Researcher: The target is a type II toxin-antitoxin system RelE/ParE family toxin from Mobiluncus mulieris.

Target sequence: MSWEIIFSDEVAAWYQGLDLKTMNKADAVLSLLAEKGNQLRMPHSKALGSGLYELRFDANRVSHRITYVFEPVAKVITLTAFRKQRQNERQEIERARRVQERYLRAREEGKRDD

Starting minibinder: QLYTLKELFRALFDRLGLSPEEGFQLLKEMLKEIKEDDEDDDEDEEARKARIKNIKKMLKEFKEELEERRQ

Structure prediction before any mutation:
């Protein structure tokens, strides 16, 4: 059974700006995530706590990260994309948590309209 | 402001000025590069197979759209 990968505006724009070779490497790890869902583990996926995860891949000597969350039924919602440079990861994870909070808040408001 | 992978590829084709037929050919070239690229690094065979399977699914979906547009 495959999981549906849903892209935020940020991740979509980042993806569309990739060169073809980097895009192919991103597709490989995204395809693994679509196939394995919440069973994907290191080295491709790392749990960041509070339901936040990061997808990991390298291309052209650059370490890429895509943060995401899981949603019912069998959905992955991507949130942010960044290059790991020097020691910026903490700031990027904090940013991803703020994006996650905004996403979850918007989702809860949508449920109440039902 | 949420997109499926199919929608991302369609937007990519539009940004590049590609016709639907040219977009389909680009996907075929991506599949060819996956098969010809260096796969012996840390990429496990599951990732390679998943990538090929996903691209083939996309090719099938876009081919069906091209056939519908010709009607």
């Amino acid at each position: 059974m495959s999981w549906e990968i849903i892209f935020s505006d940020e991740v979509a724009a980042w993806y569309q700006g990739l060169d073809l070779k980097t895009m192919n490497k991103a597709d490989a790890v995204l395809s693994l995530l679509a196939e394995k869902g919440n069973q994907l583990r290191m080295p491709h996926s790392k749990a960041l706590g509070s339901g936040l995860y990061e997808l990991r891949f390298d291309a052209n000597r650059v370490s890429h990260r895509i943060t995401y969350v899981f949603e019912p039924v069998a959905k992955v919602i991507t949130l942010t994309a960044f290059r790991k440079q020097r020691q910026n990861e903490r700031q990027e994870i904090e940013r991803a948590r703020r994006v996650q909070e905004r996403y979850l808040r918007a989702r809860e408001e949508g449920k109440r309209d039902d | 402001q949420l997109y499926t992978l199919k929608e991302l590829f369609r937007a990519l084709f539009d940004r590049l000025g590609l016709s639907p037929e040219e977009g389909f050919q680009l996907l075929k070239e991506m599949l060819k590069e996956i098969k010809e690229d260096d796969e012996d690094d840390d990429e496990d065979e599951e990732a390679r197979k998943a990538r090929i399977k996903n691209i083939k699914k996309m090719l099938k979906e876009f081919k069906e759209e091209l056939e519908e547009r010709r009607q």

Modeller: All structures and binding outcomes here come from a model's predictions, not from measurements.

Researcher: The first trial is E46A, in the binder's third helix. The glutamate rests against the target's L32 and forms a salt bridge with its K36. What happens without it?

Modeller: Predicted binding is about the same, so the starting sequence remains the working design. Alanine loses the salt bridge and only grazes L32, while binder A50 picks up contact with target E35. The charge pair seems dispensable.

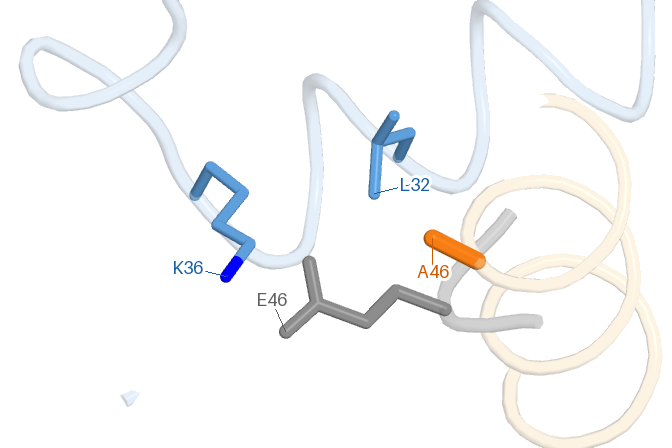
E46A beside target L32 and K36, with the old side chain in gray, the new one in orange and target residues in blue. These views use one predicted model apiece and draw its polar contacts as dashes; only those that persist from model to model count as bonds in the text.

Researcher: What about R15K, in the first helix? The arginine hydrogen-bonds to the backbone of target Q16.

Modeller: The model sees little difference, and arginine stays. Lysine hardly reaches Q16, but binder F9 now meets target Y15, and binder D44 hydrogen-bonds to target H44. Those contacts may offset the lost bond.

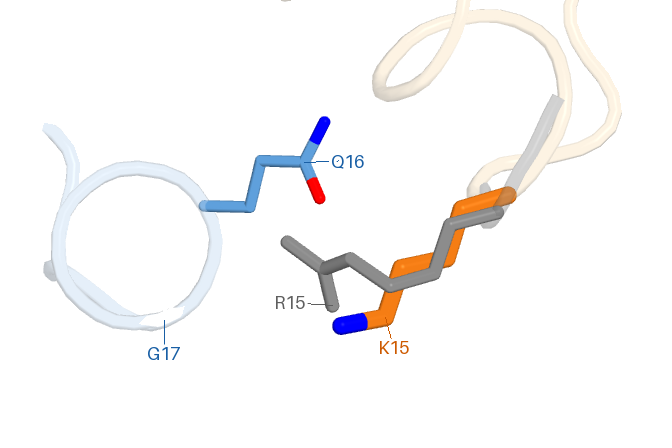
R15K near target Q16 and G17.

Researcher: E33K and A50L come together. E33, in the second helix, hydrogen-bonds to target N24, and A50, in the third, sits against target S31 and L32.

Modeller: The pair is about as likely to bind, by the model, and neither swap is kept. Lysine gives up the bond to N24, while leucine keeps alanine's contacts and adds target E35. Binder F9 also gains target Y15 and M23, and binder L12 gains target Q16. More contact does not automatically improve the prediction.

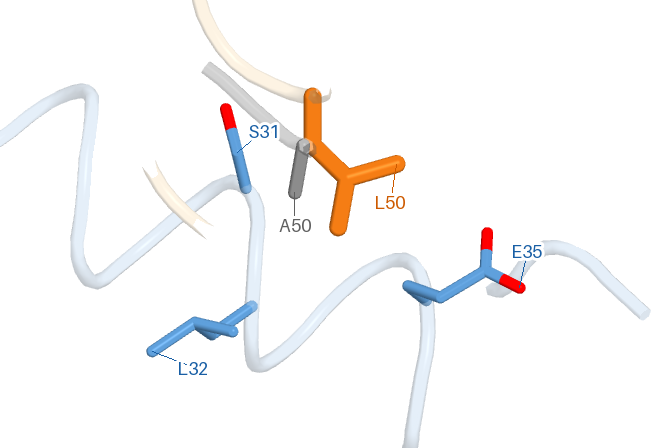
A50L against target S31, L32 and E35.

Researcher: And Q1H with E33H? The backbone of binder Q1 pairs with that of target D9, and E33 has its bond to target N24.

Modeller: The prediction is essentially unchanged, as is the working design. H1 keeps the pairing and adds another hydrogen bond from its backbone to D9, while H33 has no lasting contact. With two replacements tolerated, E33's bond looks unimportant.

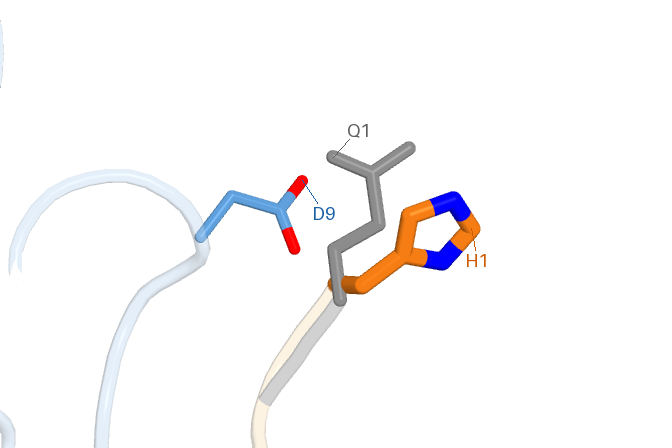
Q1H next to target D9.

Researcher: I55M changes a third-helix residue that has no persistent contact with the target. How does it fare?

Modeller: It is a predicted gain and enters the working design. Methionine makes no persistent contact either, so the interface doesn't explain the result. An effect on the binder's own packing is possible, but that is a guess.

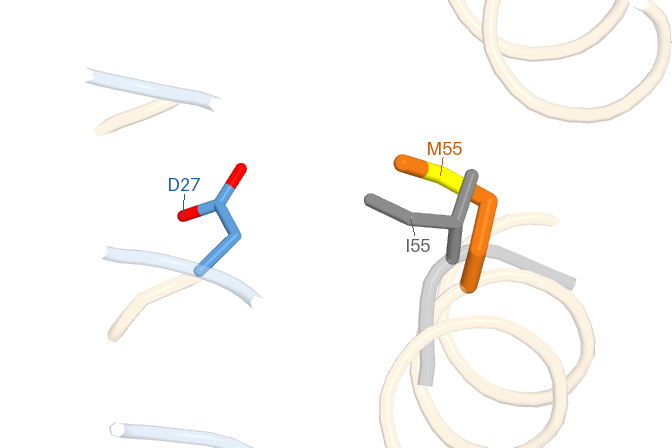
I55M, shown with target D27.

Researcher: Next are L2I and A47M. L2, in the binder's opening loop, lies against target I6, and A47, in the third helix, now touches target A28.

Modeller: That makes a poorer predicted binder, and both are dropped. Isoleucine still meets I6, and methionine adds target H44 to A28. However, binder Q1 loses its backbone pairing with target D9, and binder Y3 loses its bond to D9 and its contact with target S8. The loosened loop probably accounts for the loss, though either swap could cause it.

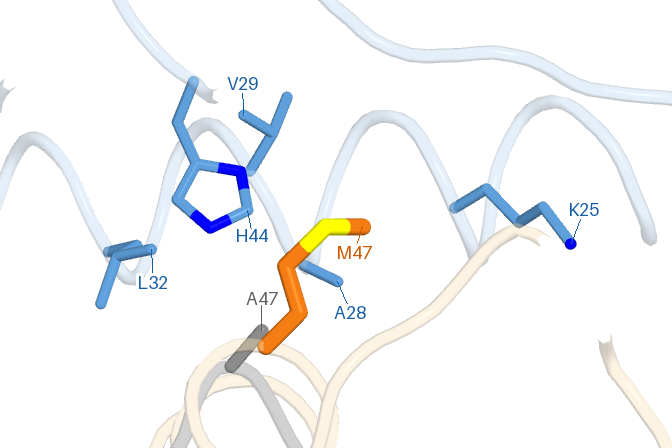
A47M among target K25, A28, V29, L32 and H44.

Researcher: What of Q1I with A47T? Q1 holds target D9 through backbone hydrogen bonds, and A47 rests on target A28.

Modeller: By the model, this design is less likely to bind, so it is set aside. Its placement on the target is too uncertain to read contacts from. Both new side chains branch close to the backbone, which might strain the loop pairing or the helix, but their effects can't be separated.

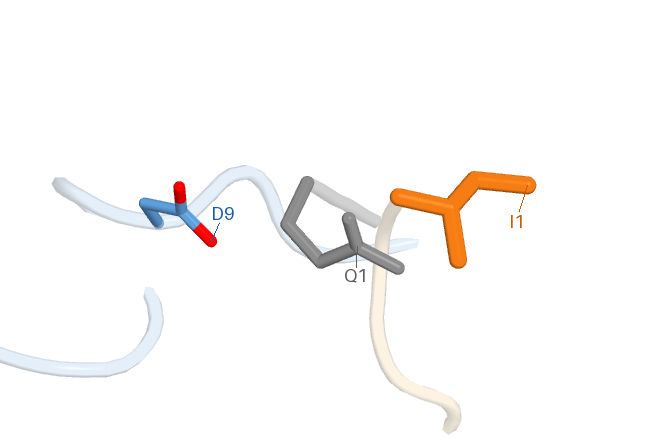
Q1I beside target D9.

Researcher: Then L8P and E43Q. L8, in the first helix, nestles among target F7, A12 and Y15, and its backbone hydrogen-bonds to target Q16. E43 is a loop residue with no stable partner on the target.

Modeller: The result is a large predicted loss, and neither is kept. The model finds no dependable arrangement for the complex. Proline is the likelier cause, since it disrupts helices and removes leucine's hydrophobic bulk, though the trial doesn't isolate it.

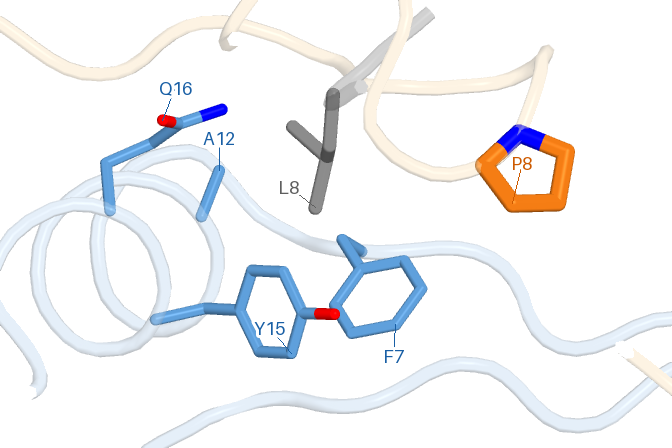
L8P, with the variant laid onto the earlier design's pose, by target F7, A12, Y15 and Q16.

Researcher: How about F9N alone? This first-helix phenylalanine only brushes target Y15 and D27.

Modeller: It is a poorer predicted binder, so phenylalanine stays. The variant can't be placed with confidence. Despite its light contacts, the ring may support the helix or shield the interface, which a small polar asparagine would do badly.

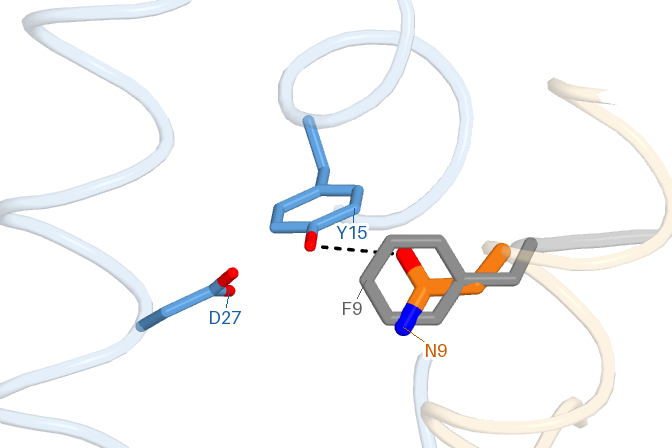
F9N near target Y15 and D27.

Researcher: L8F comes with E43T. Again the leucine sits among target F7, A12 and Y15, and E43 holds nothing on the target.

Modeller: The model makes it far less likely to bind, and the working design stands. There is no reliable pose to inspect. Phenylalanine is hydrophobic too, so the site may need leucine's size and shape, although E43 has changed in both trials at this position.

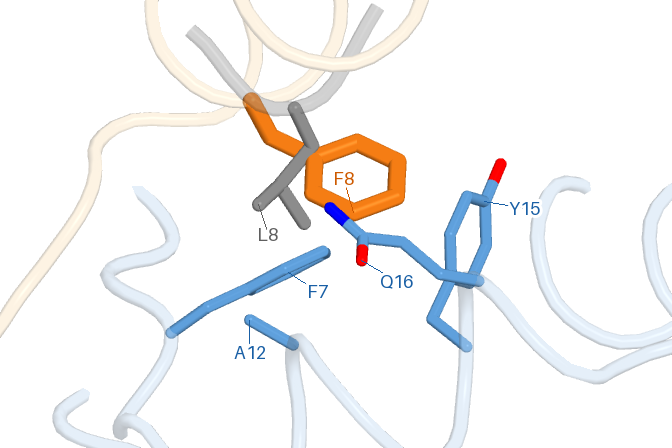
L8F with target F7, A12, Y15 and Q16.

Researcher: What does R51Q do? The arginine, in the third helix, hydrogen-bonds to target N24 and lies across N24, D27 and A28.

Modeller: It brings a large predicted gain and is carried forward. Glutamine hydrogen-bonds to both the backbone and side chain of N24 while staying against D27 and A28. A shorter, neutral amide that can both donate and accept hydrogen bonds probably fits this stretch of target helix better.

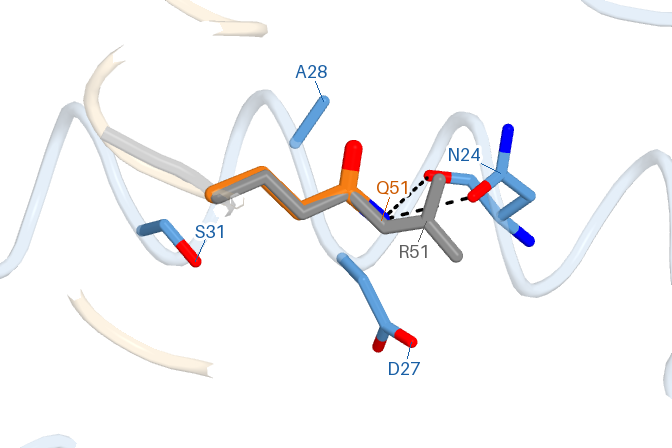
R51Q facing target N24, D27, A28 and S31.

Researcher: Now Q1S and F9Y. Q1 pairs with the backbone of target D9, and F9 skims target Y15 and D27.

Modeller: Together they give a better predicted binder, and both join the working design. Tyrosine keeps the ring and adds a hydroxyl, making a hydrogen bond to D27. Serine keeps the pairing and shows another backbone bond to D9. The tyrosine's bond is a plausible cause, but neither swap is tested alone.

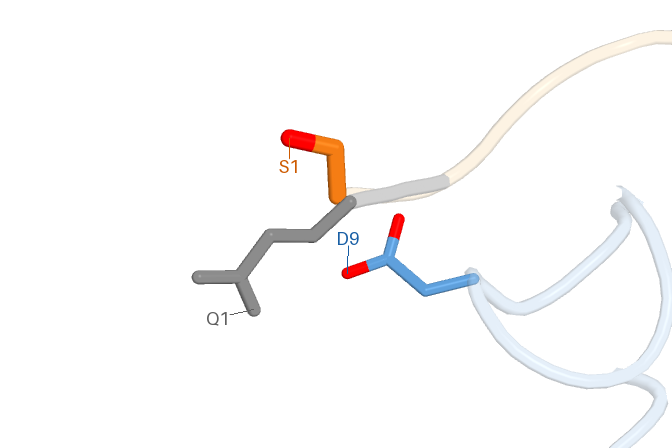
Q1S alongside target D9.

Researcher: R15K returns, with A50M. At this point R15 touches and hydrogen-bonds to target Q16, and A50 contacts target S31 and L32.

Modeller: This one is a predicted loss and isn't adopted. Lysine bonds to Q16's backbone but no longer lies against that residue, while methionine keeps S31 and trades L32 for target E35. Both positions tolerated change in an earlier design, so the contacts don't settle which swap is responsible.

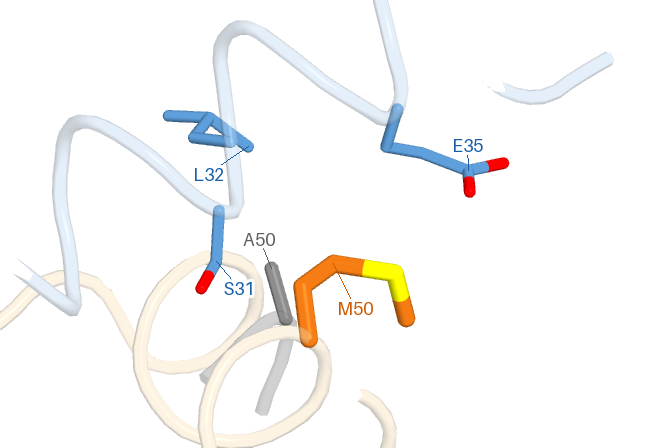
A50M by target S31, L32 and E35.

Researcher: And Y3W with L8F? Y3, in the opening loop, pairs backbones with target F7, touches target F7, D9 and A12, and hydrogen-bonds to D9. L8 occupies its site at target F7, A12 and Y15.

Modeller: It is a far poorer predicted binder, and both swaps are discarded. Tryptophan retains the hydrogen bonds but packs only against A12. Phenylalanine leaves F7 and A12, lying against target Y15 and Q16. Binder Y9 gains a bond to Y15, while binder R15 loses its bond to Q16. The larger rings seem unable to sit together against F7.

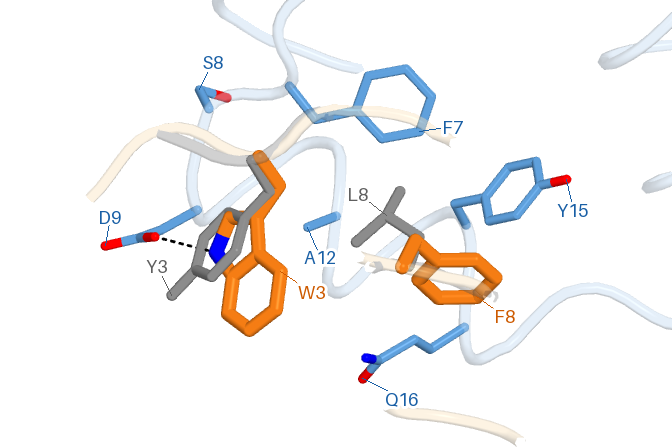
Y3W and L8F with target F7, S8, D9, A12, Y15 and Q16.

Researcher: What about Y9N plus D44N? Y9 hydrogen-bonds to target D27, and the binder's loop residue D44 touches and hydrogen-bonds to the target's H44.

Modeller: The predicted loss is large, so neither stays. Both bonds disappear, leaving binder N9 in faint contact with target Y15, and N44 with H44. Asparagine at position 9 already hurt on its own, so losing the ring probably contributes. The share due to D44N is unknown.

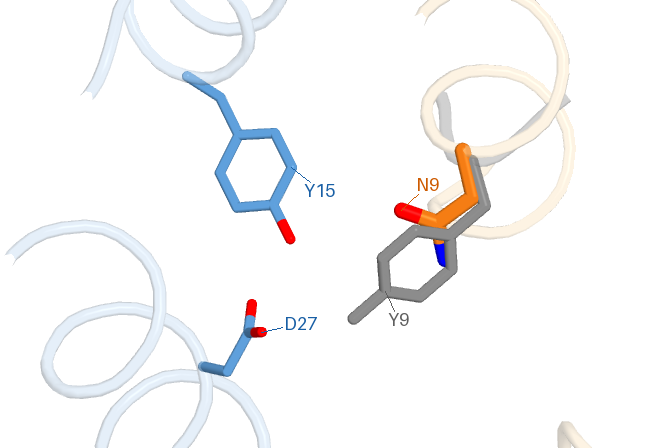
Y9N beside target Y15 and D27.

Researcher: L2W is paired with L5F. L2 touches target I6, and L5, in the first helix, lies against target F7 and Y15.

Modeller: The design is more likely to bind, by the model, and both are kept. Tryptophan spreads over target I6, S8, I77 and Y103, while phenylalanine keeps F7 and exchanges Y15 for target L30. Binder N54 loses a hydrogen bond to target S31. Wider hydrophobic coverage probably outweighs that, though the credit belongs to the pair.

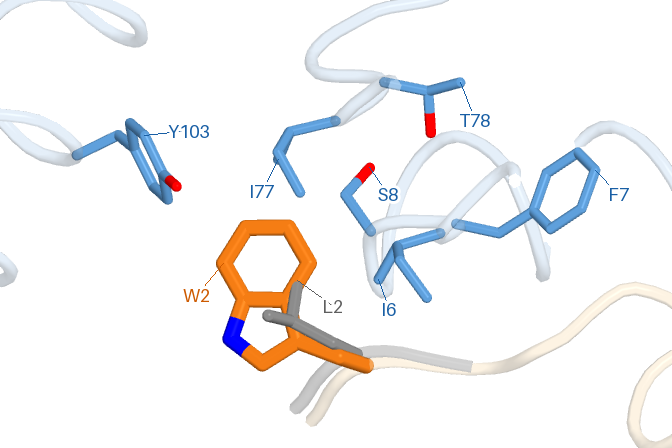
L2W among target I6, F7, S8, I77, T78 and Y103.

Researcher: How does L12D fare? This first-helix leucine rests on target M23.

Modeller: It comes out as a poorer predicted binder, and leucine remains. Aspartate makes only glancing contact with target Y15, Q16 and M23, and binder L8 loses its backbone bond to Q16. A short, charged side chain is probably a bad match for the nonpolar methionine.

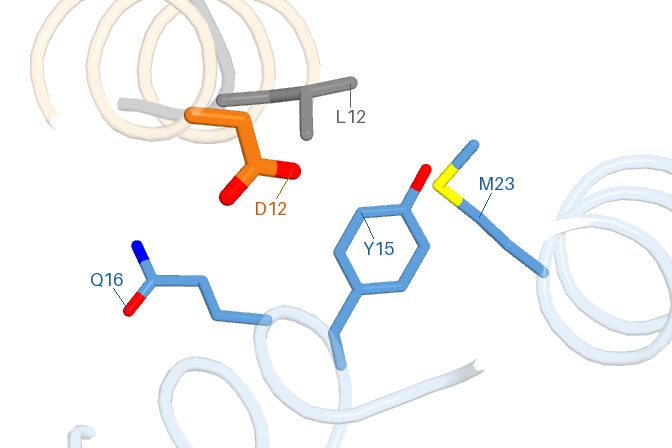
L12D near target Y15, Q16 and M23.

Researcher: Then S1Y with Q51H. S1 bonds to target D9 through its backbone, and Q51 hydrogen-bonds to target N24 while touching D27 and A28.

Modeller: That is a predicted loss, so the working design holds. Tyrosine preserves the bonds to D9. Histidine lies against N24, D27 and A28 but makes no hydrogen bond, which points to position 51 without proving it.

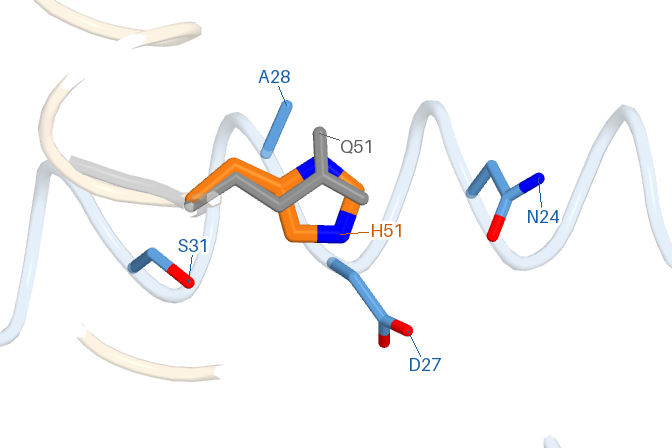
Q51H opposite target N24, D27, A28 and S31.

Researcher: And L8Q with Q51M? L8 sits among target F7, A12 and Y15, and Q51 has its bond to target N24.

Modeller: By the model it is far less likely to bind, and neither swap is taken. No trustworthy pose emerges. A polar group enters a hydrophobic site while a hydrogen-bonding amide is removed elsewhere, and either change could be damaging.

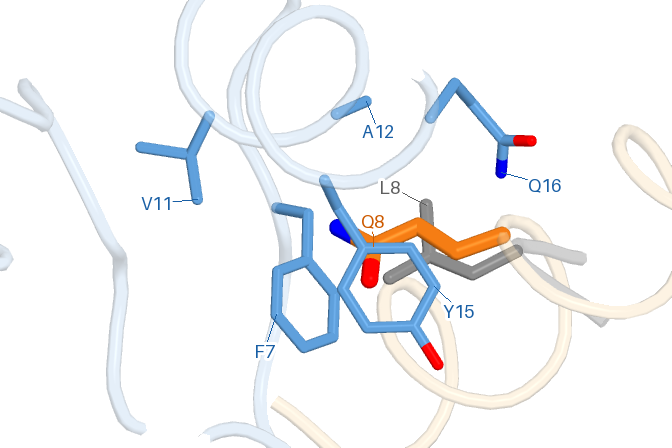
L8Q, with the variant laid onto the earlier design's pose, by target F7, V11, A12, Y15 and Q16.

Researcher: Which design comes out best overall?

Modeller: The one carrying Q1S, L2W, L5F, F9Y, R51Q and I55M. It is a far better predicted binder than the start, and its interface is modelled with confidence.

Final sequence: SWYTFKELYRALFDRLGLSPEEGFQLLKEMLKEIKEDDEDDDEDEEARKAQIKNMKKMLKEFKEELEERRQ

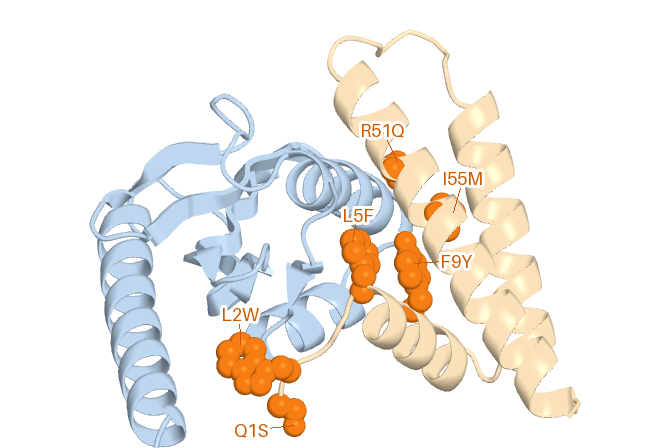
The whole final complex, with the target in pale blue, the binder in pale orange and side chains that differ from the start as orange spheres.

Researcher: So what does this target want from a binder?

Modeller: The predictions favor an opening loop whose backbone pairs with target F7 and D9, with well-fitted hydrophobic side chains around it. Binder W2 covers the patch at target I6, I77 and Y103, while binder Y3, F5 and L8 gather around target F7. W2 and F5 are supported only as a pair. Binder position 1 works through its backbone and accommodates serine, glutamine or histidine.

Along the target's helix, they favor a nonpolar binder L12 against M23, an aromatic Y9 bonding to D27 and, most clearly, a neutral Q51 bonding to N24. Binder M55 helps for no visible reason, whereas the polar contacts of binder E33 and E46 appear optional.

The predictions argue against asparagine at position 9, aspartate at 12, and swaps that loosen the opening loop. Extra bulk at 47 or 50 shows no benefit in the pairs tried. Every design that replaces L8 is a large predicted loss, always alongside another swap, so leucine is the safest choice there.